# Reading a Nanobody Interface on an Acyl Carrier Protein, Edit by Edit

The target is acyl carrier protein from Eggerthellaceae, possibly one domain of it, and the binder is a nanobody.

Target sequence: MEISTEQIKQIVENVNPSALNSDGLIEEGALDSLDIVTLVADFEEAVGASIDVSYITPENFSSIEAMAAFLKKAQGEN

Starting nanobody: DVQLQASGGGSVQAGGSLRLSCVASQNISSFSLTGWYRQVPGSQRERVALIYRALAAYAGSVEGRFTISRDNAKNSIYLQMNNLKPEDSAVYYCRANSRGSYWGQGTQVTVSS

The two are predicted to dock like this:
């Protein structure tokens, strides 16, 4: 299932409402390790596909757009 | 349906140790995220330690003192709690995520000074 940037934003807000600034950008250091593993699991459920742990990188979680890009790549490679 | 049975809580003095166990009624290898939360009355349930596949993550307040582990062969998730502090007193809940979120019964941990 393809996931929209709006769905990704909603999932991020559910996990950590403070992570996004008013412009929709991820504050540096706002997502901790608990947030990251929670997000990946929620993303797996939303896209209906496994996400290899190799995609868990600071770069891939730096913005909503970065998350959208890696999720599309993870689904295409599976 | 998946059932989670948590155990291992109790009363200990500060500096003590406890090991929590959570046994699933079904194969936990299908759950990508499993872990432990805790709740003090009047507060929201907070994440303590989570394990996503083989990647463990901890709340800052417990890092270095708590260790989460997962044994797929025994359908179990464990939380080893060392150097316990009164602030660790709470009801601890195990959780497993797959196509839904499943919660165990709480197990009380009470740490006295």
């Amino acid at each position: 299932m393809e996931i929209s940037t709006e769905q990704i934003k909603q999932i991020v807000e559910n996990v950590n409402p403070s992570a996004l600034n008013s412009d929709g950008l991820i504050e540096e250091g706002a997502l901790d390790s608990l947030d990251i593993v929670t997000l990946v699991a929620d993303f797996e459920e939303a896209v209906g596909a496994s996400i290899d742990v190799s995609y868990i990188t600071p770069e891939n979680f730096s913005s909503i757009e970065a998350m959208a890009a890696f999720l599309k790549k993870a689904q295409g490679e599976n | 349906d998946v059932q989670l049975q948590a155990s291992g809580g109790g009363s200990v003095q500060a500096g003590g140790s406890l090991r929590l166990s959570c046994v699933a009624s079904q194969n936990i290898s299908s759950f990508s995220l499993t872990g432990w939360y805790r709740q003090v009355p009047g507060s929201q349930r907070e994440r303590v330690a989570l394990i996503y596949r083989a990647l463990a993550a901890y709340a800052g307040s417990v890092e270095g003192r708590f260790t989460i582990s997962r044994d797929n062969a025994k359908n179990s998730i464990y939380l080893q709690m060392n150097n316990l502090k009164p602030e660790d007193s709470a009801v601890y809940y195990c959780r497993a995520n797959s196509r839904g979120s499943y919660w165990g019964q709480g197990t009380q941990v009470t740490v006295s000074s």

Every structure and every change in binding described here is computed, taken from a structure-prediction model's assessment of each variant, and none has been measured. Residues are numbered sequentially along each chain.

## The far side of CDR2

The first mutant is L55->Y + A57->L, both in CDR2. In the starting design, which is the first baseline, L55 packs against the target's V37 and I56, and A57 sits against S33, L34 and V37. Predicted binding is reduced, so the baseline stays, as it does whenever a mutant is not predicted to do better. Y55 now only grazes V53, and L57 keeps V37 alone. Binder R95 gains a salt bridge with the target's D42, which evidently does not compensate. The larger side chains may fit poorly here, but the pair cannot be separated.

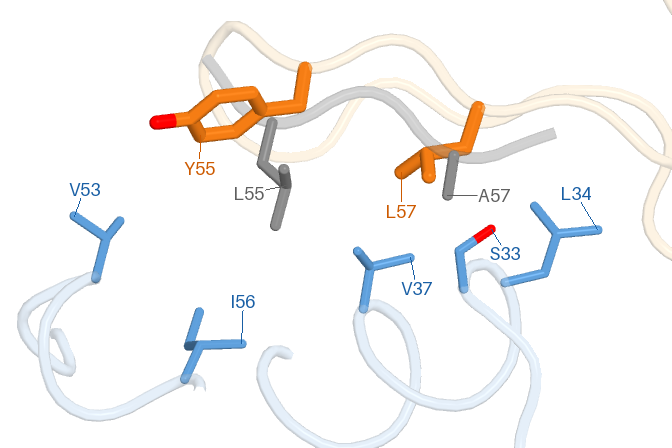
Close-up of L55->Y + A57->L with the target's S33, L34, V37, V53 and I56; the old side chains are gray, the new ones orange and the target's residues blue. Each close-up shows one of several predicted models, with close polar atoms joined by dashes; the discussion ignores those that don't recur across predictions.

Next comes Y58->H + A59->I, slightly further along CDR2. Y58 lightly touches the target's S33 and L34, and A59 lightly touches L34. The mutant is strongly disfavored by the calculation. Neither H58 nor I59 is placed with confidence, so there are no new contacts to interpret. One possibility is that losing the large aromatic Y58 matters, but A59 changes too, and the contacts cannot settle it.

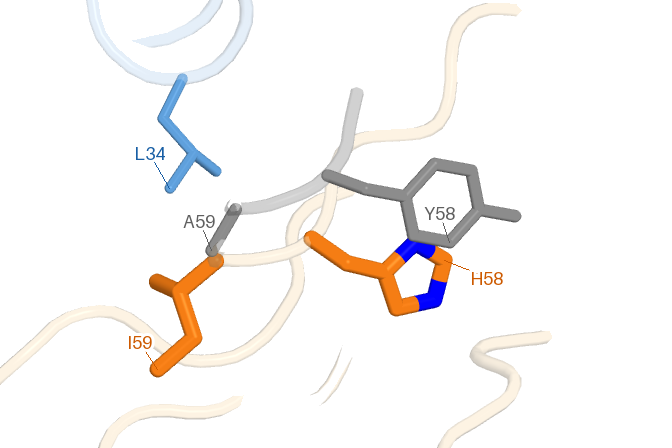
Close-up of Y58->H + A59->I beside the target's L34.

## Where CDR1 meets CDR2

L33->W + L50->F enlarges two hydrophobic residues, one in CDR1 and one in CDR2. L33 packs on the target's V37 and A41; L50 packs on L34 and V37. By the model, this mutant is less likely to bind. W33 rests on V37 and V40, and F50 keeps both of its old partners, yet the whole pose shifts. Neighboring Y52 loses its packing on V37 and V40 and its hydrogen bond to E44. The likely reason is size: the added rings push the binder out of its earlier arrangement.

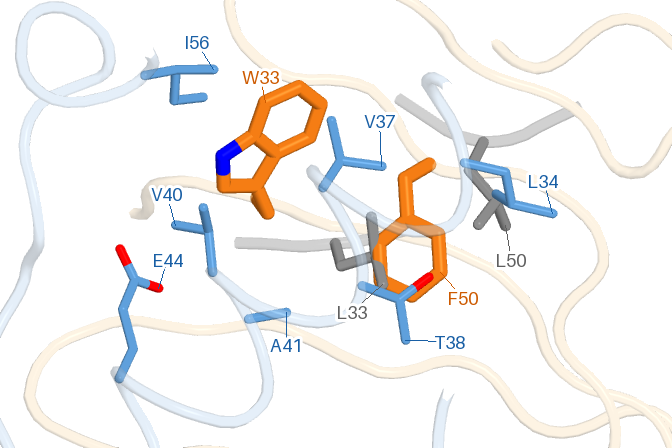
Close-up of L33->W + L50->F with the target's L34, V37, T38, V40, A41, E44 and I56.

The following mutant is Y52->S + R53->K. Y52 is the busiest residue in the baseline: it packs on the target's V37, V40, A41, E44, V53 and I56, and hydrogen-bonds to E44 and to the backbone of I51. R53 forms a salt bridge with E44 and packs on V53. Predicted binding is essentially unchanged. That is surprising, because S52 merely brushes V37 and K53 has no steady contact at all. Elsewhere L33 moves onto T38, and R47 gains a salt bridge with the target's D32. Such shifts may make up for the losses, but the contacts do not prove it.

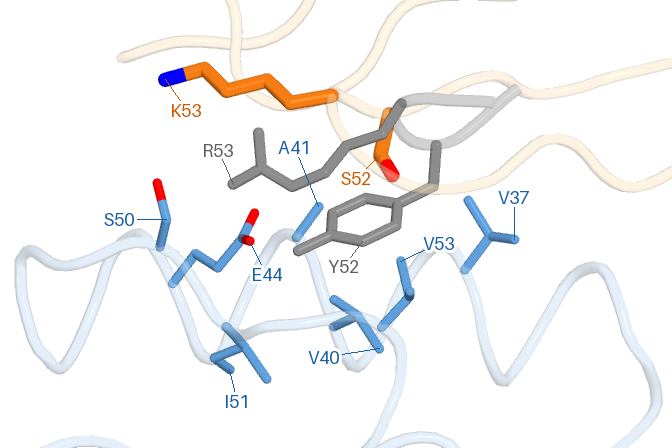
Close-up of Y52->S + R53->K with the target's V37, V40, A41, E44, S50, I51 and V53.

## CDR2 positions 54 to 58

A57->S is a single edit. A57 packs on the target's S33, L34 and V37. The change is computed to be unfavorable. S57 stays against S33 and L34 but leaves V37, while nearby L55 lets go of I56. Serine is only slightly larger than alanine, but it is polar, and either property could count against it beside V37.

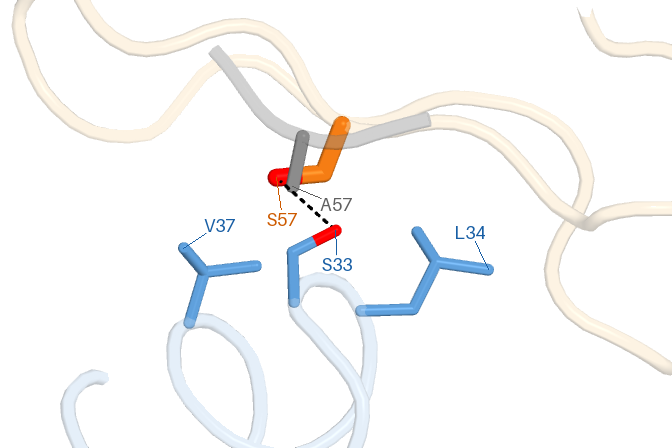
Close-up of A57->S with the target's S33, L34 and V37.

The next mutant is A54->S + A57->G. A54 has no steady contact with the target, and A57 has the three just described. Predicted binding is improved, and this mutant becomes the new baseline. Interestingly, the contacts look thinner: S54 grazes V53, G57 only skims S33, L34 and V37, and S32 gives up its hydrogen bond to E44. R53 does gain a hydrogen bond to the backbone of I51, but the same bond appears in both earlier mutants that changed position 57, and neither was favored. A smaller residue at 57 may let the loop sit more comfortably, though A54->S could also contribute.

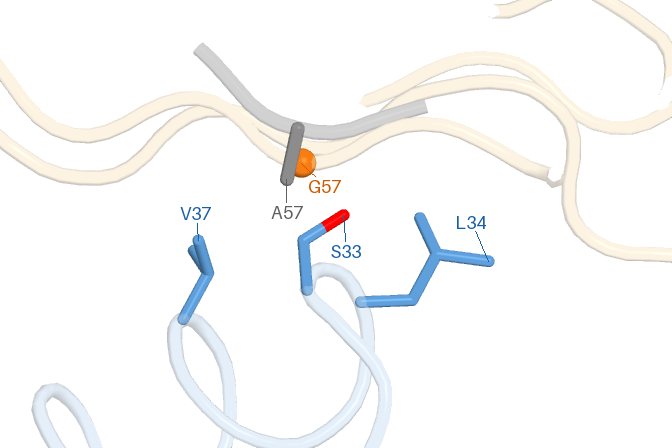
Close-up of A57->G with the target's S33, L34 and V37.

A56->F + Y58->S is made on that new baseline. A56 lightly touches the target's V37, and Y58 makes a hydrogen bond to S33 through its backbone. Predicted binding is much weaker. F56 only grazes S33, and S58 brushes S33 and L34 without the hydrogen bond. A large hydrophobic ring with almost nothing to pack on is a plausible liability, as is the loss of the tyrosine ring. The two edits arrive together, so neither can be blamed alone.

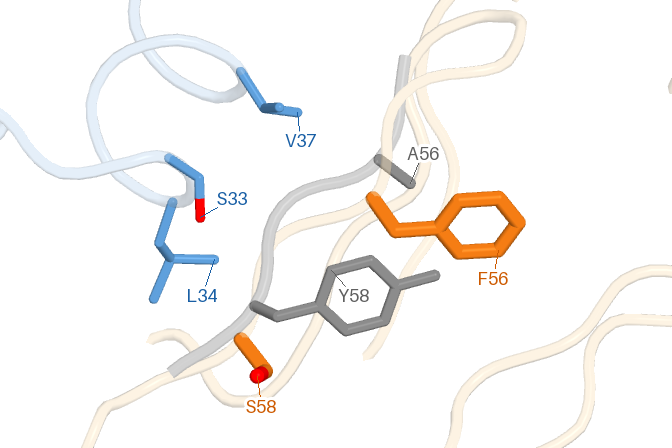
Close-up of A56->F + Y58->S with the target's S33, L34 and V37.

G57->D returns to position 57, where glycine lightly touches the target's S33, L34 and V37. The model finds this mutant far less likely to bind, and D57 has no reliable placement. Aspartate adds both bulk and a negative charge, and this target is rich in acidic residues, including D35 close by in sequence. Either feature could explain the result.

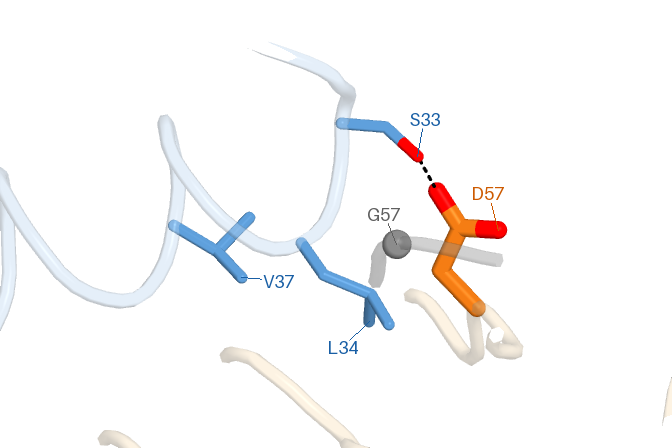
Close-up of G57->D with the target's S33, L34 and V37.

## Around Y52, L55 and L33

Y52->D changes the central tyrosine alone. In the current baseline Y52 packs on the target's V40, A41 and E44 and hydrogen-bonds to E44. Predicted binding is about the same. D52 keeps only A41 and places a negative charge near the negative E44, which ought to be unhelpful. L33 regains packing on V37, a possible compensation, but the contacts do not really explain the tolerance.

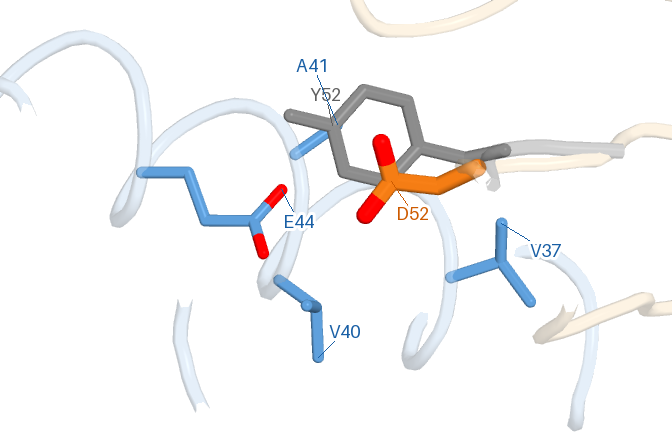
Close-up of Y52->D with the target's V37, V40, A41 and E44.

L55->G removes a whole side chain. L55 packs on the target's V40. This edit is computed to be highly unfavorable, and G55 is not placed with confidence. Glycine has no side chain to cover a hydrophobic surface, and it also makes a loop more flexible, so both effects may be at work.

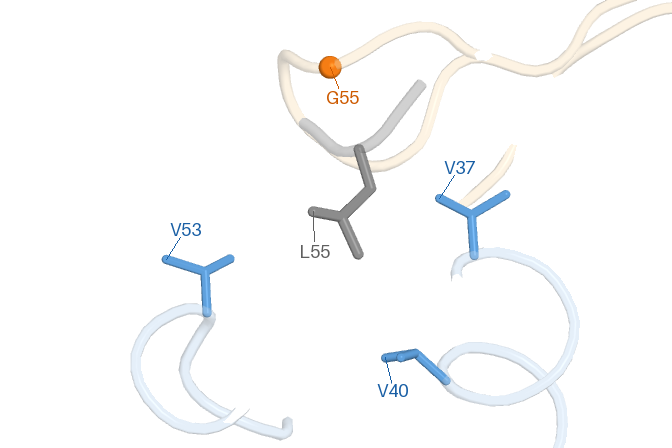
Close-up of L55->G with the target's V37, V40 and V53.

L50->H + Y52->R replaces two contact residues with more polar ones. L50 packs on the target's L34, and Y52 has its contacts with V40, A41 and E44. The calculation strongly disfavors the mutant, and neither new side chain has a dependable position. R52 carries the charge opposite to E44's, yet that is not enough here. Trading leucine's hydrophobic surface for polar histidine beside L34 is a likely part of the problem, although the edits are not separated.

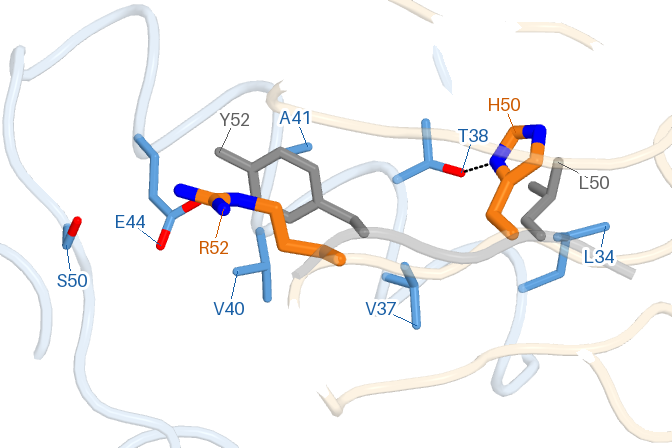
Close-up of L50->H + Y52->R with the target's L34, V37, T38, V40, A41, E44 and S50.

L33->S + Y52->K pairs the CDR1 leucine, which packs on the target's T38, with Y52 and its contacts to V40, A41 and E44. Predicted binding drops sharply. K52 does form a salt bridge with E44, but S33 only grazes A41, and R53 loses its hydrogen bond to the backbone of I51. The probable lesson is that one well-matched charge does not make up for lost hydrophobic cover, with the caution that both edits arrive at once.

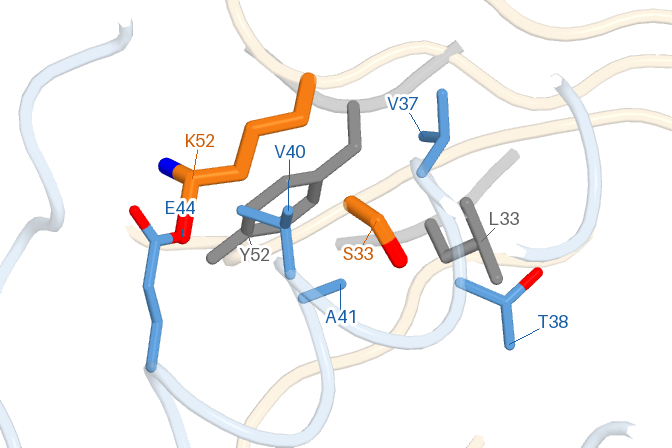
Close-up of L33->S + Y52->K with the target's V37, T38, V40, A41 and E44.

## CDR2 positions 50 to 53

R53->Q removes a positive charge. R53 forms a salt bridge with the target's E44 and a hydrogen bond to the backbone of I51. By the model, binding is neither better nor worse to any meaningful degree. Q53 keeps the bond to I51's backbone and packs on V53, while L33 gains V37. The retained polar contact may be what makes the lost salt bridge affordable.

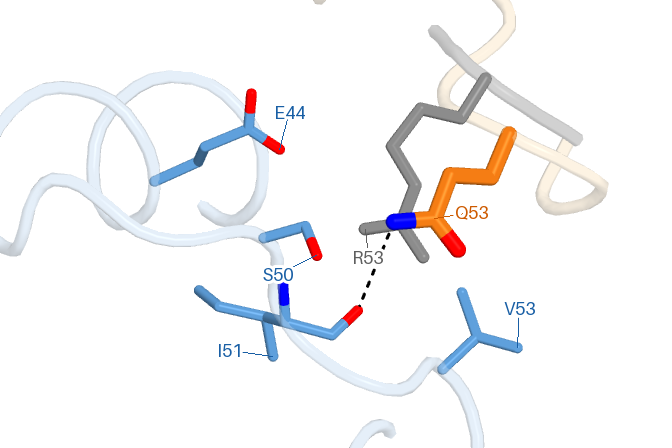
Close-up of R53->Q with the target's E44, S50, I51 and V53.

L50->G + Y52->F takes the side chain from L50, which packs on the target's L34, and the hydroxyl from Y52, which hydrogen-bonds to E44. The pair is disfavored by the calculation. F52 still packs on V40, A41 and E44, G50 barely reaches L34 and V37, and R47 gains a hydrogen bond to T38. Since Y52->D also lacked the bond to E44 without a predicted penalty, the missing leucine is the likelier cause, but this remains an inference.

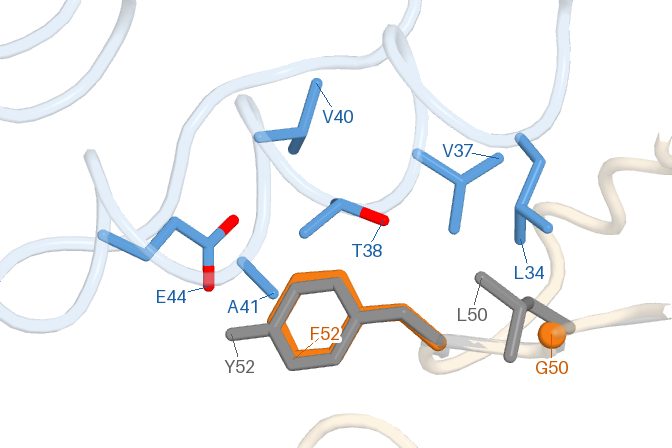
Close-up of L50->G + Y52->F with the target's L34, V37, T38, V40, A41 and E44.

I51->V + Y52->L is a pair of hydrophobic replacements. The binder's I51 lightly touches the target's V37, and Y52 has its usual packing and hydrogen bond. Predicted binding holds level. V51 touches V37 just as lightly, and L52 still packs on V40 and A41, though it loses E44. Similar hydrophobic character probably preserves enough of the contact.

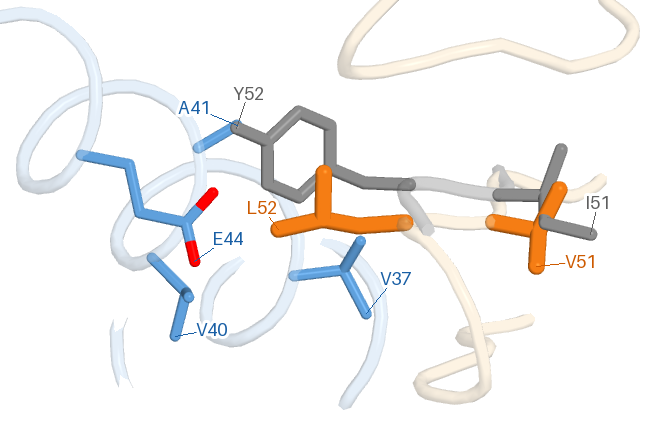
Close-up of I51->V + Y52->L with the target's V37, V40, A41 and E44.

R53->D reverses the charge at a residue that pairs with the target's E44 and hydrogen-bonds to the backbone of I51. The model expects far weaker binding. D53 packs on V53, and other residues even gain hydrogen bonds: S32 to E44, and R47 to T38 and to the backbone of L34. Because neutral Q53 was tolerated, the trouble is probably the negative charge brought close to an acidic target, more than the loss of the positive one.

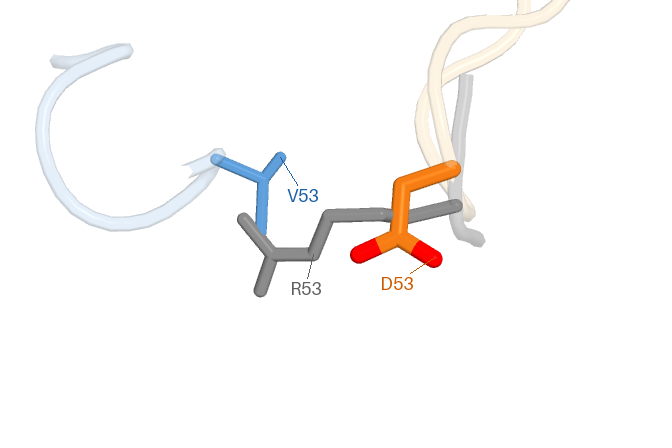
Close-up of R53->D beside the target's V53, with the old binder laid onto the new pose.

## The CDR2 tip and the central tyrosine

A56->K places a long, positively charged side chain where alanine lightly touches the target's V37. The edit is computed to be favorable, and the mutant becomes the baseline. K56 makes only light contact with S33 and V37, with no salt bridge, so the contacts do not explain the gain. A general attraction between lysine and this acidic target is a reasonable guess.

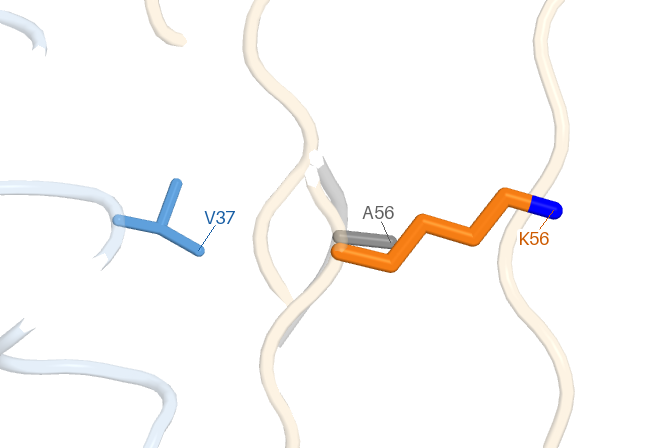
Close-up of A56->K beside the target's V37.

Y52->W enlarges the central aromatic residue, which packs on the target's V40, A41 and E44 and hydrogen-bonds to E44. Predicted binding is weaker. W52 touches more of the target, reaching V37, V40, E44, I51, V53 and I56, and keeps the hydrogen bond. Meanwhile L33 leaves T38, L55 leaves V40, and R53 no longer packs on E44. The bulkier ring probably disturbs its neighbors, a reminder that more contact is not automatically better.

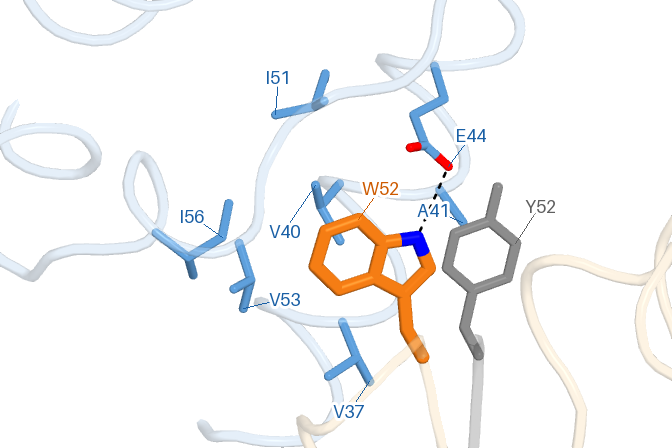
Close-up of Y52->W with the target's V37, V40, A41, E44, I51, V53 and I56.

G57->R puts a long, charged side chain in place of a glycine that skims the target's S33, L34 and V37. The mutant is strongly disfavored by the calculation. R57 packs on S33 and V37, and S32 gains a hydrogen bond to E44, but L33, L55 and R53 lose the same contacts as in the previous mutant. Bulk at this position is the likely fault, since a positive charge is well tolerated next door at 56.

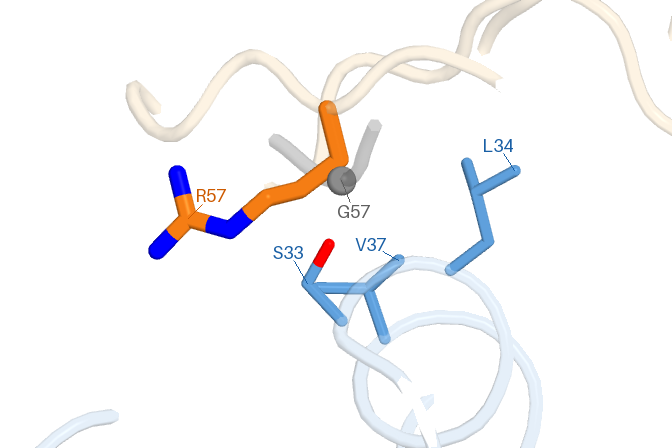
Close-up of G57->R with the target's S33, L34 and V37.

## The final design

The best design is the last baseline, which carries A54->S, A56->K and A57->G. Its predicted binding is much stronger than the starting nanobody's, though the model is only moderately confident in the interface.

Final nanobody: DVQLQASGGGSVQAGGSLRLSCVASQNISSFSLTGWYRQVPGSQRERVALIYRSLKGYAGSVEGRFTISRDNAKNSIYLQMNNLKPEDSAVYYCRANSRGSYWGQGTQVTVSS

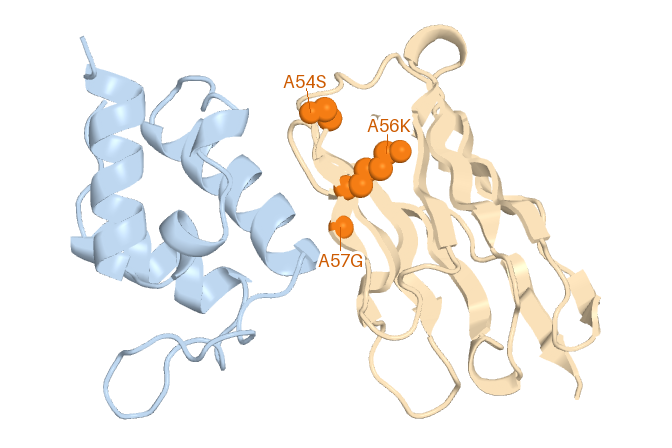
The whole final complex, with the target pale blue, the binder pale orange and the side chains that differ from the start shown as orange spheres.

## What this target wants from a binder

The predictions favor hydrophobic side chains at binder positions 33, 50 and 55, facing the target's L34, T38 and V40. Leucine is the best residue seen at each. Removing L55's side chain alone is heavily penalized; the evidence at 33 and 50 is softer, because those edits always came with others. Larger aromatics there gain nothing in the combinations seen.

Position 52 is more forgiving than its many contacts suggest. Aspartate alone is tolerated, as are serine and leucine in pairs, while tryptophan is not favored. Lysine and arginine appear only in poorly predicted pairs, so their own effect is unknown.

At position 53, arginine can pair with the target's E44, and neutral glutamine does about as well. The predictions argue clearly against aspartate.

Position 57 calls for the smallest residue. Glycine sits in the improved design, while serine, aspartate and arginine are each disfavored on their own. One step earlier, at 56, lysine is favored. Tyrosine at 58 is best left alone, since both mutants that replace it are predicted to do much worse, though each carries a second edit.

Overall, the model favors a compact hydrophobic core, a slim turn at 57 and positive charge at selected edges. It advises against bulk at 57 and negative charge at 53 or 57, and it shows that adding contacts does not by itself improve predicted binding.